# Single-residue changes in a nanobody against an ABM domain-containing protein

The nanobody covers a surface of its target, an ABM domain-containing protein, where helices lie alongside β-strands and a connecting loop. Aromatic and aliphatic side chains mix here with charged and polar ones.

Target sequence: MSNIVELASFYLKKEVSLPDFFQVSDKFNSEFLSVQKGYISRKLLVNGEKWLDLVIWETMEDAQNAVKEFYNSKPALEYASFMLENEGDLLHFSVQKSY

Starting nanobody: QVQLVESGGGLVQAGGSLRLSCAVSGRSFNKYIIGWFRQAPGKEREFVAGIIVVLNITYVADSAKGRFTISRDNAKNSVYLQMDSLKPEDTALYYCAARPLFVAKPGQEPEGYAYWGQGTQVTVSS

In silico complex, binder last:
């Protein structure tokens, strides 16, 4: 089990096509996330209109470095362009126990 | 609505130091990336430094690396720009600005910043 759980929550812009969103999500994963140091896994989740990126990282340093690089990554910014700009949150948790 | 108020500008001799402050009020301080920009007369606004407040992750422009440091004080809802080893070319009107976390613009692009202060003048004499 990974040491760090990242939870990035957001809402999509109203006119977003889900197939288009999934295409930019796939590109973001393959071109940005999967090549970051310490990346372990990702689940893209939804409940109603609220979306959640759940990302597992090896260390807090790796997670924070990836956040820093996010804003310099073309596929990451393209992915972000589908989101409502004022409604996002970003949290990181250290795994204490796994069952 | 977010409001930003800069302070700490002034006249300083080359080699000196100044500390700029950006007081942020309104919505939650931790929901923003705060950037410092500067603009000399006749020039475009130039990114100087930025901070992802919630994570305390900082960026500093190449022109300022090693000389300027950006930091936060969550208790005062403030961001600081410590400017050391100042040069005459650092003379400019300095702005702080705020952007939400998930804006699809690079961190140094002024177009990604929705809220701007009115600026504080920094003048560095030879």
């Amino acid at each position: 089990m990974s040491n760090i759980v990242e939870l990035a929550s957001f809402y999509l812009k109203k006119e977003v096509s889900l197939p288009d969103f999934f295409q930019v999500s796939d590109k973001f994963n393959s071109e940005f996330l999967s090549v970051q140091k310490g990346y372990i896994s990702r689940k893209l989740l939804v409940n109603g209109e609220k979306w959640l990126d759940l990302v597992i990282w090896e260390t807090m340093e790796d997670a924070q470095n990836a956040v820093k690089e996010f804003y310099n990554s073309k596929p990451a910014l393209e992915y972000a362009s589908f989101m409502l700009e004022n409604e996002g949150d970003l949290l990181h948790f250290s795994v204490q126990k796994s069952y | 609505q977010v409001q930003l108020v800069e302070s700490g500008g002034g006249l300083v001799q080359a080699g000196g130091s100044l500390r700029l402050s950006c007081a942020v009020s309104g919505r939650s301080f931790n929901k923003y990336i705060i950037g410092w920009f500067r603009q000399a007369p006749g020039k475009e606004r130039e990114f100087v430094a930025g901070i992802i407040v919630v994570l305390n992750i900082t960026y500093v422009a190449d022109s300022a690396k090693g000389r300027f440091t950006i930091s936060r004080d969550n208790a005062k809802n403030s961001v600081y720009l410590q400017m050391d080893s100042l040069k005459p070319e650092d003379t400019a009107l300095y702005y702080c600005a705020a952007r939400p976390l998930f804006v699809a613009k690079p961190g140094q692009e002024p177009e990604g910043y929705a809220y701007w202060g009115q600026g504080t003048q920094v003048t560095v004499s030879s």

Residues are numbered sequentially along each chain, without an antibody numbering scheme. At the start, the binder's CDR2 loop lies against target residues from Gln64 to Tyr71 and reaches Leu90 and His92. CDR3 extends from target Tyr71 across Leu77 and Ser81 to the loop around Glu85 and Asn86, while CDR1 touches target Tyr71 and Asn86.

All structures and binding effects are computed with a model, and none is measured. Each variant is made from, and compared with, the best design so far, called the template.

## Leu55→Tyr

Leu55→Tyr in CDR2 is predicted to be deleterious and is not kept. Leucine rests against target Val67, Leu90 and His92, bridging helix and strand. Tyrosine hydrogen-bonds to His92 but leaves Val67 and Leu90, and binder Phe102 loses target Phe10. The new polar bond apparently does not repay the lost nonpolar packing.

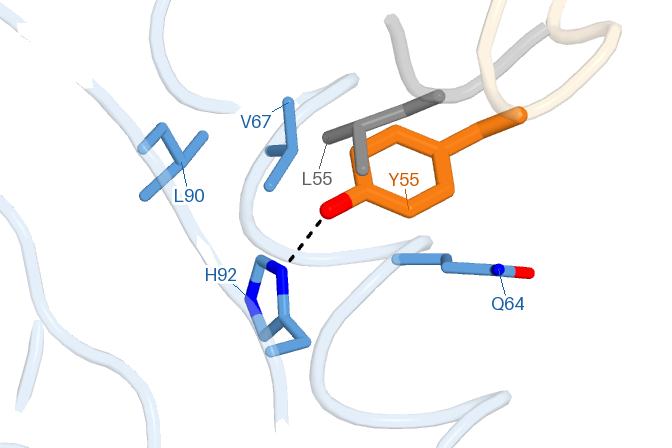
Leu55→Tyr near target Gln64, Val67, Leu90 and His92, with the old side chain gray, the new one orange and target residues blue. These views use one predicted model apiece and draw its polar contacts as dashes; the text counts only contacts that most of the models share.

## Val54→Ile

With Val54→Ile in CDR2, predicted binding is about the same. Valine only grazes target Leu90, and isoleucine extends that light contact to Leu91. The position seems too peripheral for an extra carbon to matter, and valine stays.

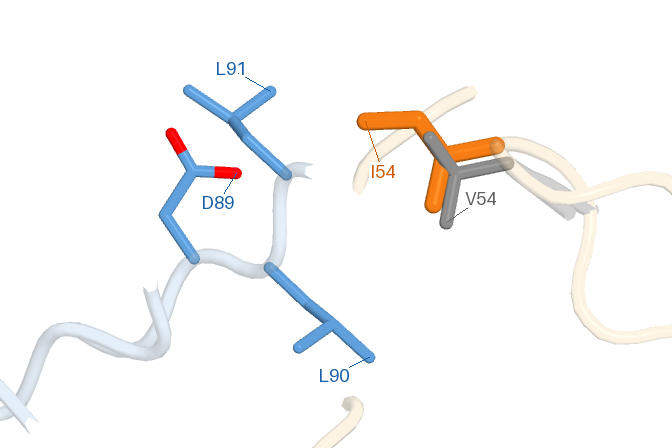
Val54→Ile beside target Asp89, Leu90 and Leu91.

## Ile52→Lys

Ile52→Lys in CDR2 makes the modelled interaction much weaker. Isoleucine lies against target Tyr71, whereas the lysine variant cannot be placed reliably on the target. A plausible cause is the cost of burying a charge where a nonpolar side chain meets the ring. The template is unchanged.

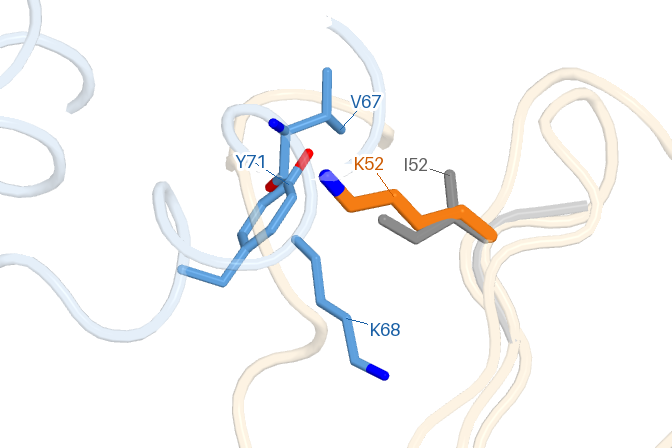
Ile52→Lys, laid onto the template's pose, with target Val67, Lys68 and Tyr71.

## Leu101→His

Predicted binding is much weaker with Leu101→His in CDR3, so leucine remains. It packs against target Asp89 while its backbone hydrogen-bonds to target Tyr71. With histidine, no dependable binding geometry emerges. The flat, polar imidazole may be a poor fit for the space that leucine fills between helix and strand.

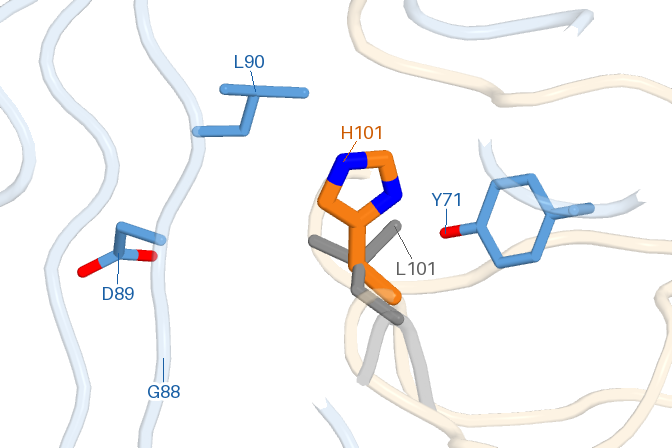
Leu101→His with target Tyr71, Gly88, Asp89 and Leu90.

## Pro100→Gly

Pro100→Gly in CDR3 is predicted to be beneficial and enters the template. Proline's packing against target Glu85 and Asn86 gives way to a hydrogen bond from the glycine backbone to Asn86. Removing the ring frees an amide NH and widens the allowed backbone angles, either of which could help this bond form. The gain comes despite losses elsewhere: binder Leu55 leaves target Leu90, binder Phe102 leaves target Phe10, and the backbone of binder Thr58 no longer bonds to target Lys68.

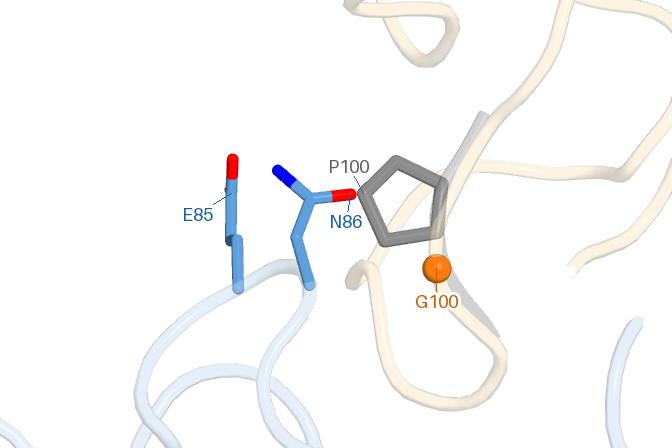
Pro100→Gly next to target Glu85 and Asn86.

## Arg99→Tyr

The CDR3 variant Arg99→Tyr is predicted to bind far worse and is dropped. In the template, arginine lies against target Tyr71, a pairing that can allow a cation–π interaction. The variant's placement is uncertain, so its contacts cannot be read. A rigid, neutral ring may be unable to stand in for the long, flexible cation.

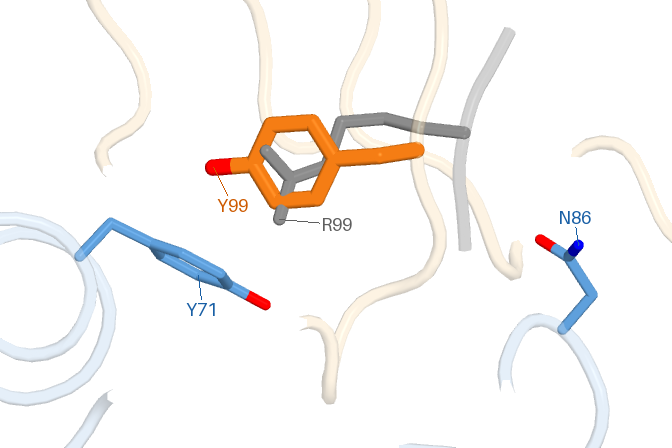
Arg99→Tyr with target Tyr71 and Asn86.

## Pro106→Thr

The modelled interaction gets stronger with Pro106→Thr in CDR3, which joins Gly100 in the template. Proline sits against target Leu77, while threonine only brushes target Tyr71. Binder Phe102 and Ala104 also lose contact with target Asp89 and Ala80, respectively. These contacts do not explain the gain, although release of proline's backbone constraint may contribute.

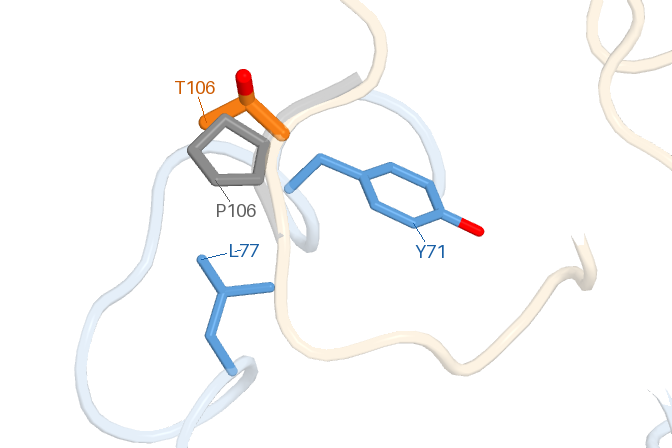
Pro106→Thr near target Tyr71 and Leu77.

## Lys31→Arg

Lys31→Arg in CDR1 is predicted to be neutral. Both cationic side chains lie against the acidic target Asp89, and arginine adds hydrogen bonds to the backbone of target Glu87 and Gly88. Such bonds may simply replace those made with water, giving little net benefit. The template keeps lysine.

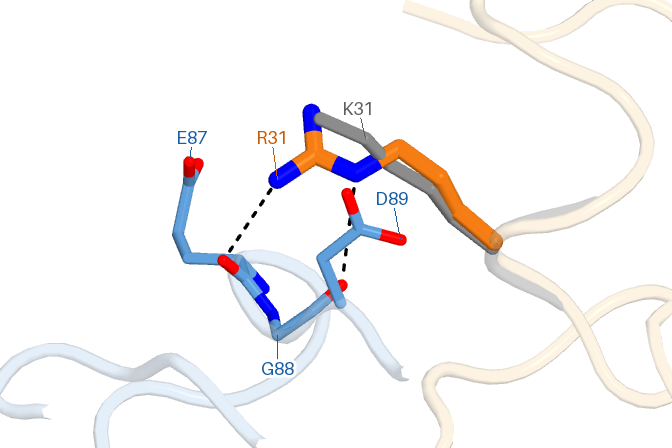
Lys31→Arg beside target Glu87, Gly88 and Asp89.

## Leu101→Asn

Leu101→Asn in CDR3 is predicted to be strongly deleterious and is not adopted. In this template, leucine contacts target Asp89 and Leu90 and keeps its backbone bond to target Tyr71. Asparagine loses that bond and only skims Tyr71 and Leu90, although binder Phe102 regains target Asp89. Together with the histidine result, this suggests that the position needs a nonpolar side chain.

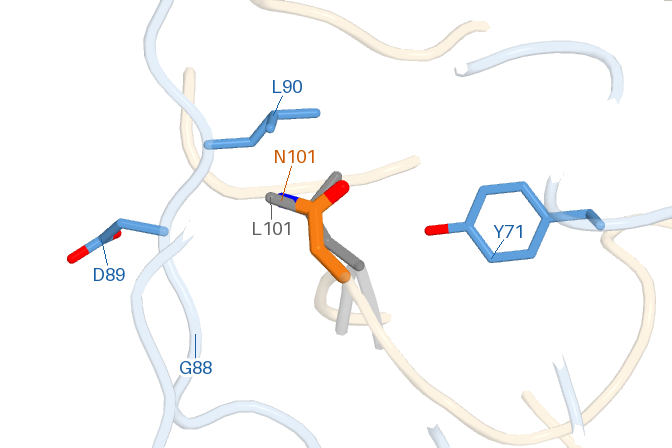
Leu101→Asn with target Tyr71, Gly88, Asp89 and Leu90.

## Tyr115→Phe

Tyr115→Phe, at the end of CDR3, leaves predicted binding essentially unchanged. Phenylalanine settles against target Asn86, which tyrosine scarcely reaches. Neither the hydroxyl nor the closer contact seems to count for much, and tyrosine is retained.

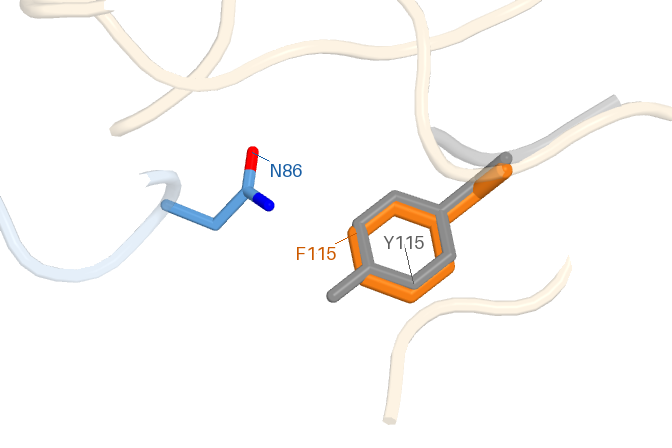
Tyr115→Phe next to target Asn86.

## Ile57→His

With Ile57→His in CDR2, the modelled interaction gets weaker. Isoleucine spans Gln64, Val67 and Lys68 on one face of a target helix. Histidine holds only Lys68, and binder Leu55 loses target His92. The branched aliphatic side chain probably follows the helix surface better than the ring does, and it stays in the template.

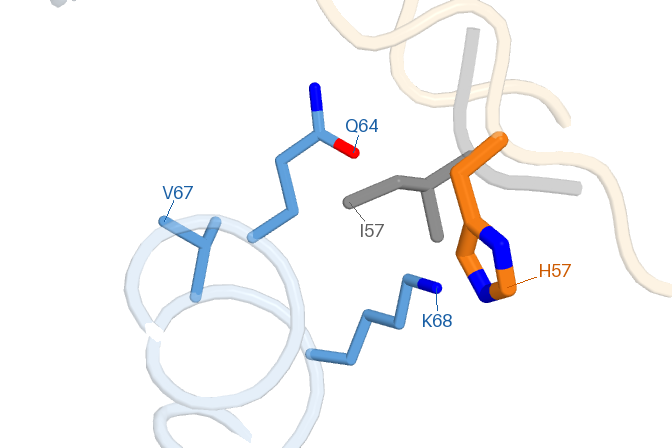
Ile57→His against target Gln64, Val67 and Lys68.

## Ile52→Val

The CDR2 variant Ile52→Val is predicted to bind about as well as the template and is not carried forward. The shorter valine makes only slight contact with target Tyr71. Binder Arg99 now meets that ring, however, and binder Tyr59 hydrogen-bonds to the backbone of target Lys68, which may compensate. The position appears to tolerate a smaller nonpolar residue far better than lysine.

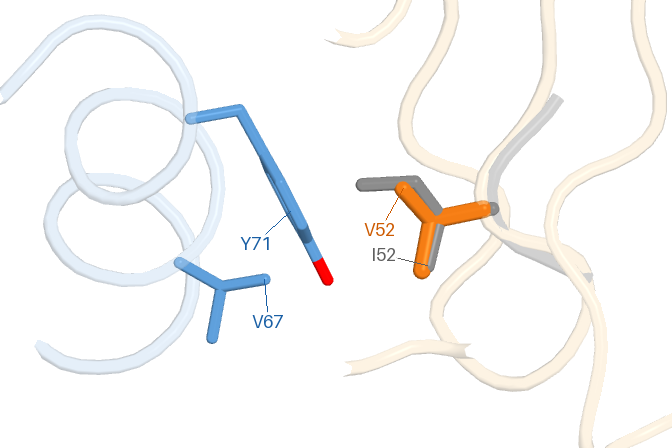
Ile52→Val near target Val67 and Tyr71.

## Thr106→Leu

Predicted binding is weaker with Thr106→Leu in CDR3, so threonine stays. Leucine exchanges a glancing contact with target Tyr71 for packing against target Leu77. Both proline and leucine reach Leu77, and both fare worse than threonine. This suggests that the contact is of little value here, or that a small polar residue suits the loop better.

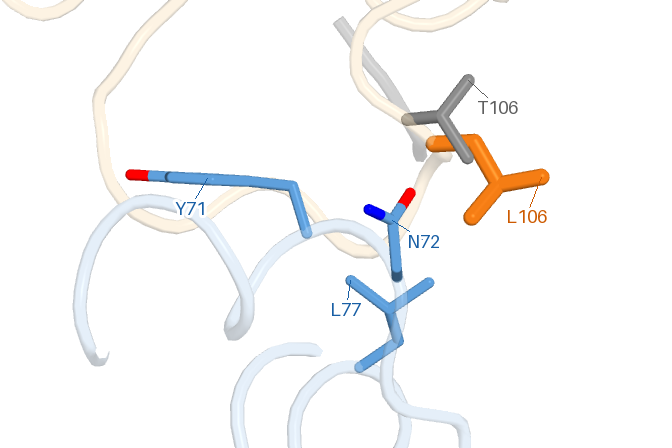
Thr106→Leu with target Tyr71, Asn72 and Leu77.

## Phe102→Gly

The modelled interaction becomes far weaker with Phe102→Gly in CDR3. The phenyl ring sits among target Ala8, Phe70, Met83 and Gly88, in a largely nonpolar pocket formed by strand, helix and loop. Without it, the binder has no well-defined position on the target. The ring probably acts as an anchor, and it is retained.

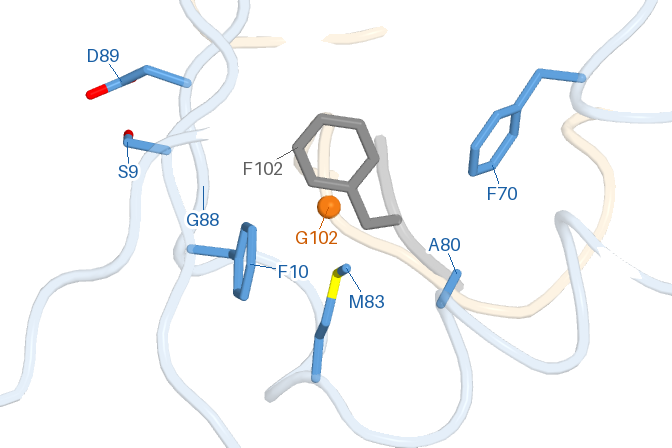
Phe102→Gly amid target Ser9, Phe10, Phe70, Ala80, Met83, Gly88 and Asp89.

## Ala104→His

The Ala104→His variant, in CDR3, is predicted to bind worse and is set aside. Alanine contacts target Ser81. Histidine keeps that contact and adds target Leu77, but binder Phe102 loses target Ala8. The added bulk may shift the loop, although the contacts alone do not establish the cause.

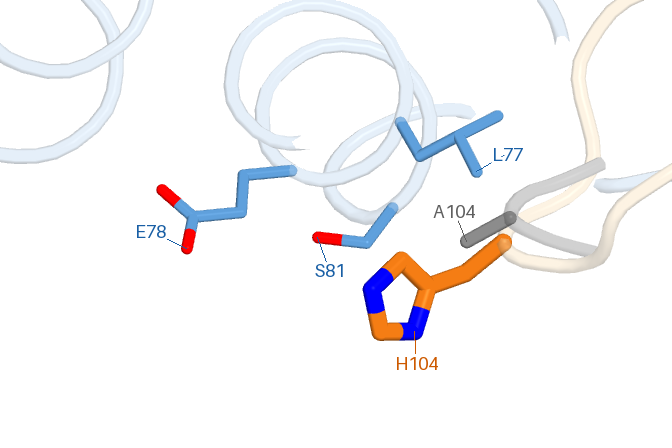
Ala104→His beside target Leu77, Glu78 and Ser81.

## Val103→His

Val103→His in CDR3 has no clear effect on predicted binding, and valine remains. Both residues lie against target Glu85, and histidine also hydrogen-bonds to it. Binder Tyr59 gains a bond to the backbone of target Lys68, while binder Phe102 loses target Ala8. The gains and the loss may roughly cancel.

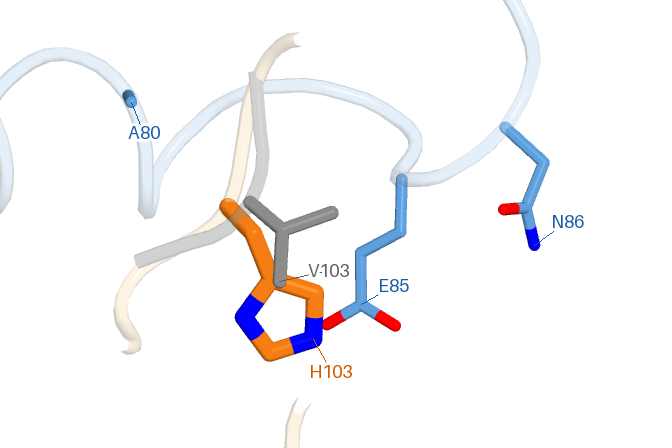
Val103→His near target Ala80, Glu85 and Asn86.

## Ile57→Thr

Ile57→Thr in CDR2 is predicted to be deleterious, and the template is unchanged. Threonine keeps target Lys68 but gives up Gln64 and Val67, while binder Arg99 gains target Tyr71. Because threonine is also β-branched, branching alone seems insufficient. Both replacements at this position point to a need for isoleucine's nonpolar surface.

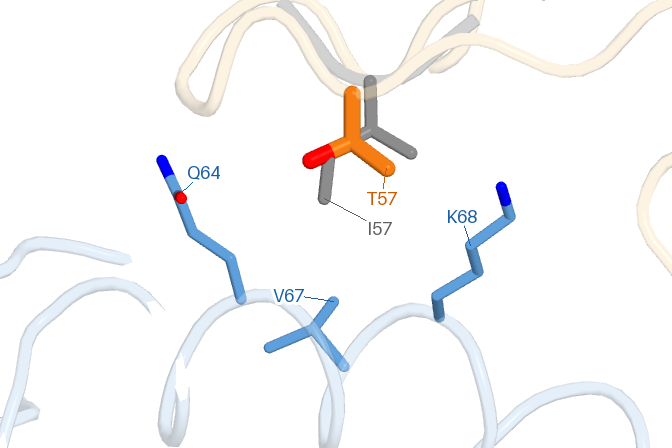
Ile57→Thr against target Gln64, Val67 and Lys68.

## Gly107→Val

Predicted binding is stronger with Gly107→Val in CDR3, and the change is kept. Glycine has no consistent contact with the target, whereas valine rests on target Tyr71. Binder Arg99 also meets this ring, and CDR2 regains hydrogen bonds to target Lys68 through the Thr58 backbone and through Tyr59. Valine may both extend the nonpolar cover around Tyr71 and steady the binder against the helix.

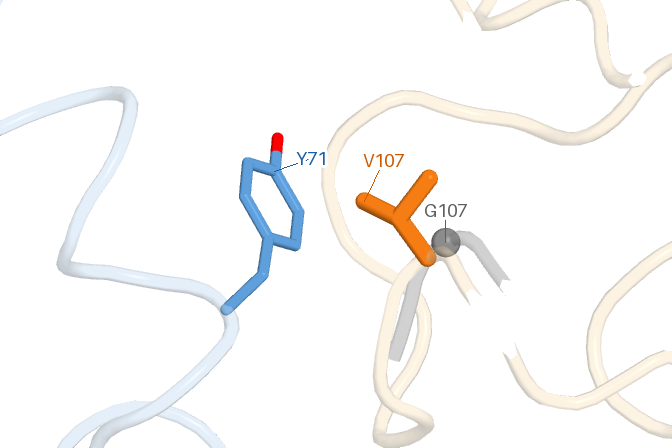
Gly107→Val next to target Tyr71.

## Pro100→Gly + Pro106→Thr + Gly107→Val

The best design overall combines Pro100→Gly + Pro106→Thr + Gly107→Val, all in CDR3. It is predicted to bind far better than the starting nanobody, and its interface is modelled with confidence.

Final sequence: QVQLVESGGGLVQAGGSLRLSCAVSGRSFNKYIIGWFRQAPGKEREFVAGIIVVLNITYVADSAKGRFTISRDNAKNSVYLQMDSLKPEDTALYYCAARGLFVAKTVQEPEGYAYWGQGTQVTVSS

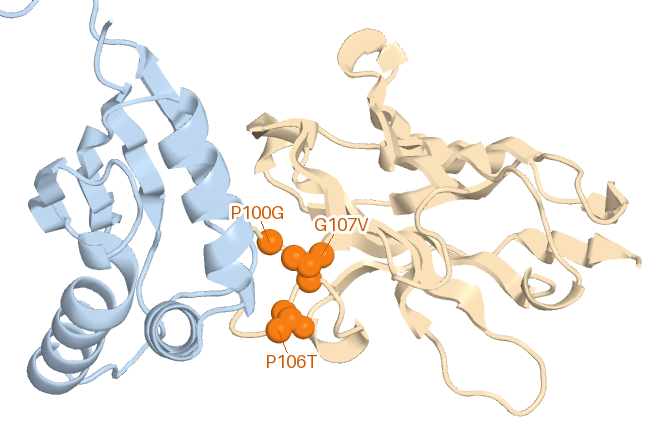
The whole final complex, with the target pale blue, the binder pale orange and the side chains that differ from the start as orange spheres.

## What this target wants from a binder

The predictions favor a binder that surrounds target Tyr71 and fills the nearby nonpolar pocket. Binder Ile33, Ile52, Arg99 and Val107 gather around the tyrosine, and the Leu101 backbone hydrogen-bonds to it. Among the residues compared, binder position 52 suits isoleucine or valine, 99 arginine, 101 leucine and 107 valine. Binder Phe102 supplies the aromatic ring for the pocket lined by target Ala8, Phe70 and Met83.

Along the target helix at Val67, the predictions favor aliphatic side chains, with leucine at binder position 55 and isoleucine at 57. Within CDR3, they prefer small residues: glycine at 100, whose backbone bonds to target Asn86, alanine at 104 and threonine at 106.

The binder changes most to avoid, given their large predicted cost, are lysine at 52, tyrosine at 99, polar residues at 101 and removal of the ring at 102. Tyrosine at 55, histidine or threonine at 57, and bulkier residues reaching toward target Leu77 from 104 or 106 are also disfavored. The changes at binder positions 31, 54, 103 and 115 are tolerated but bring no clear gain, so an added contact or hydrogen bond does not by itself mean stronger predicted binding.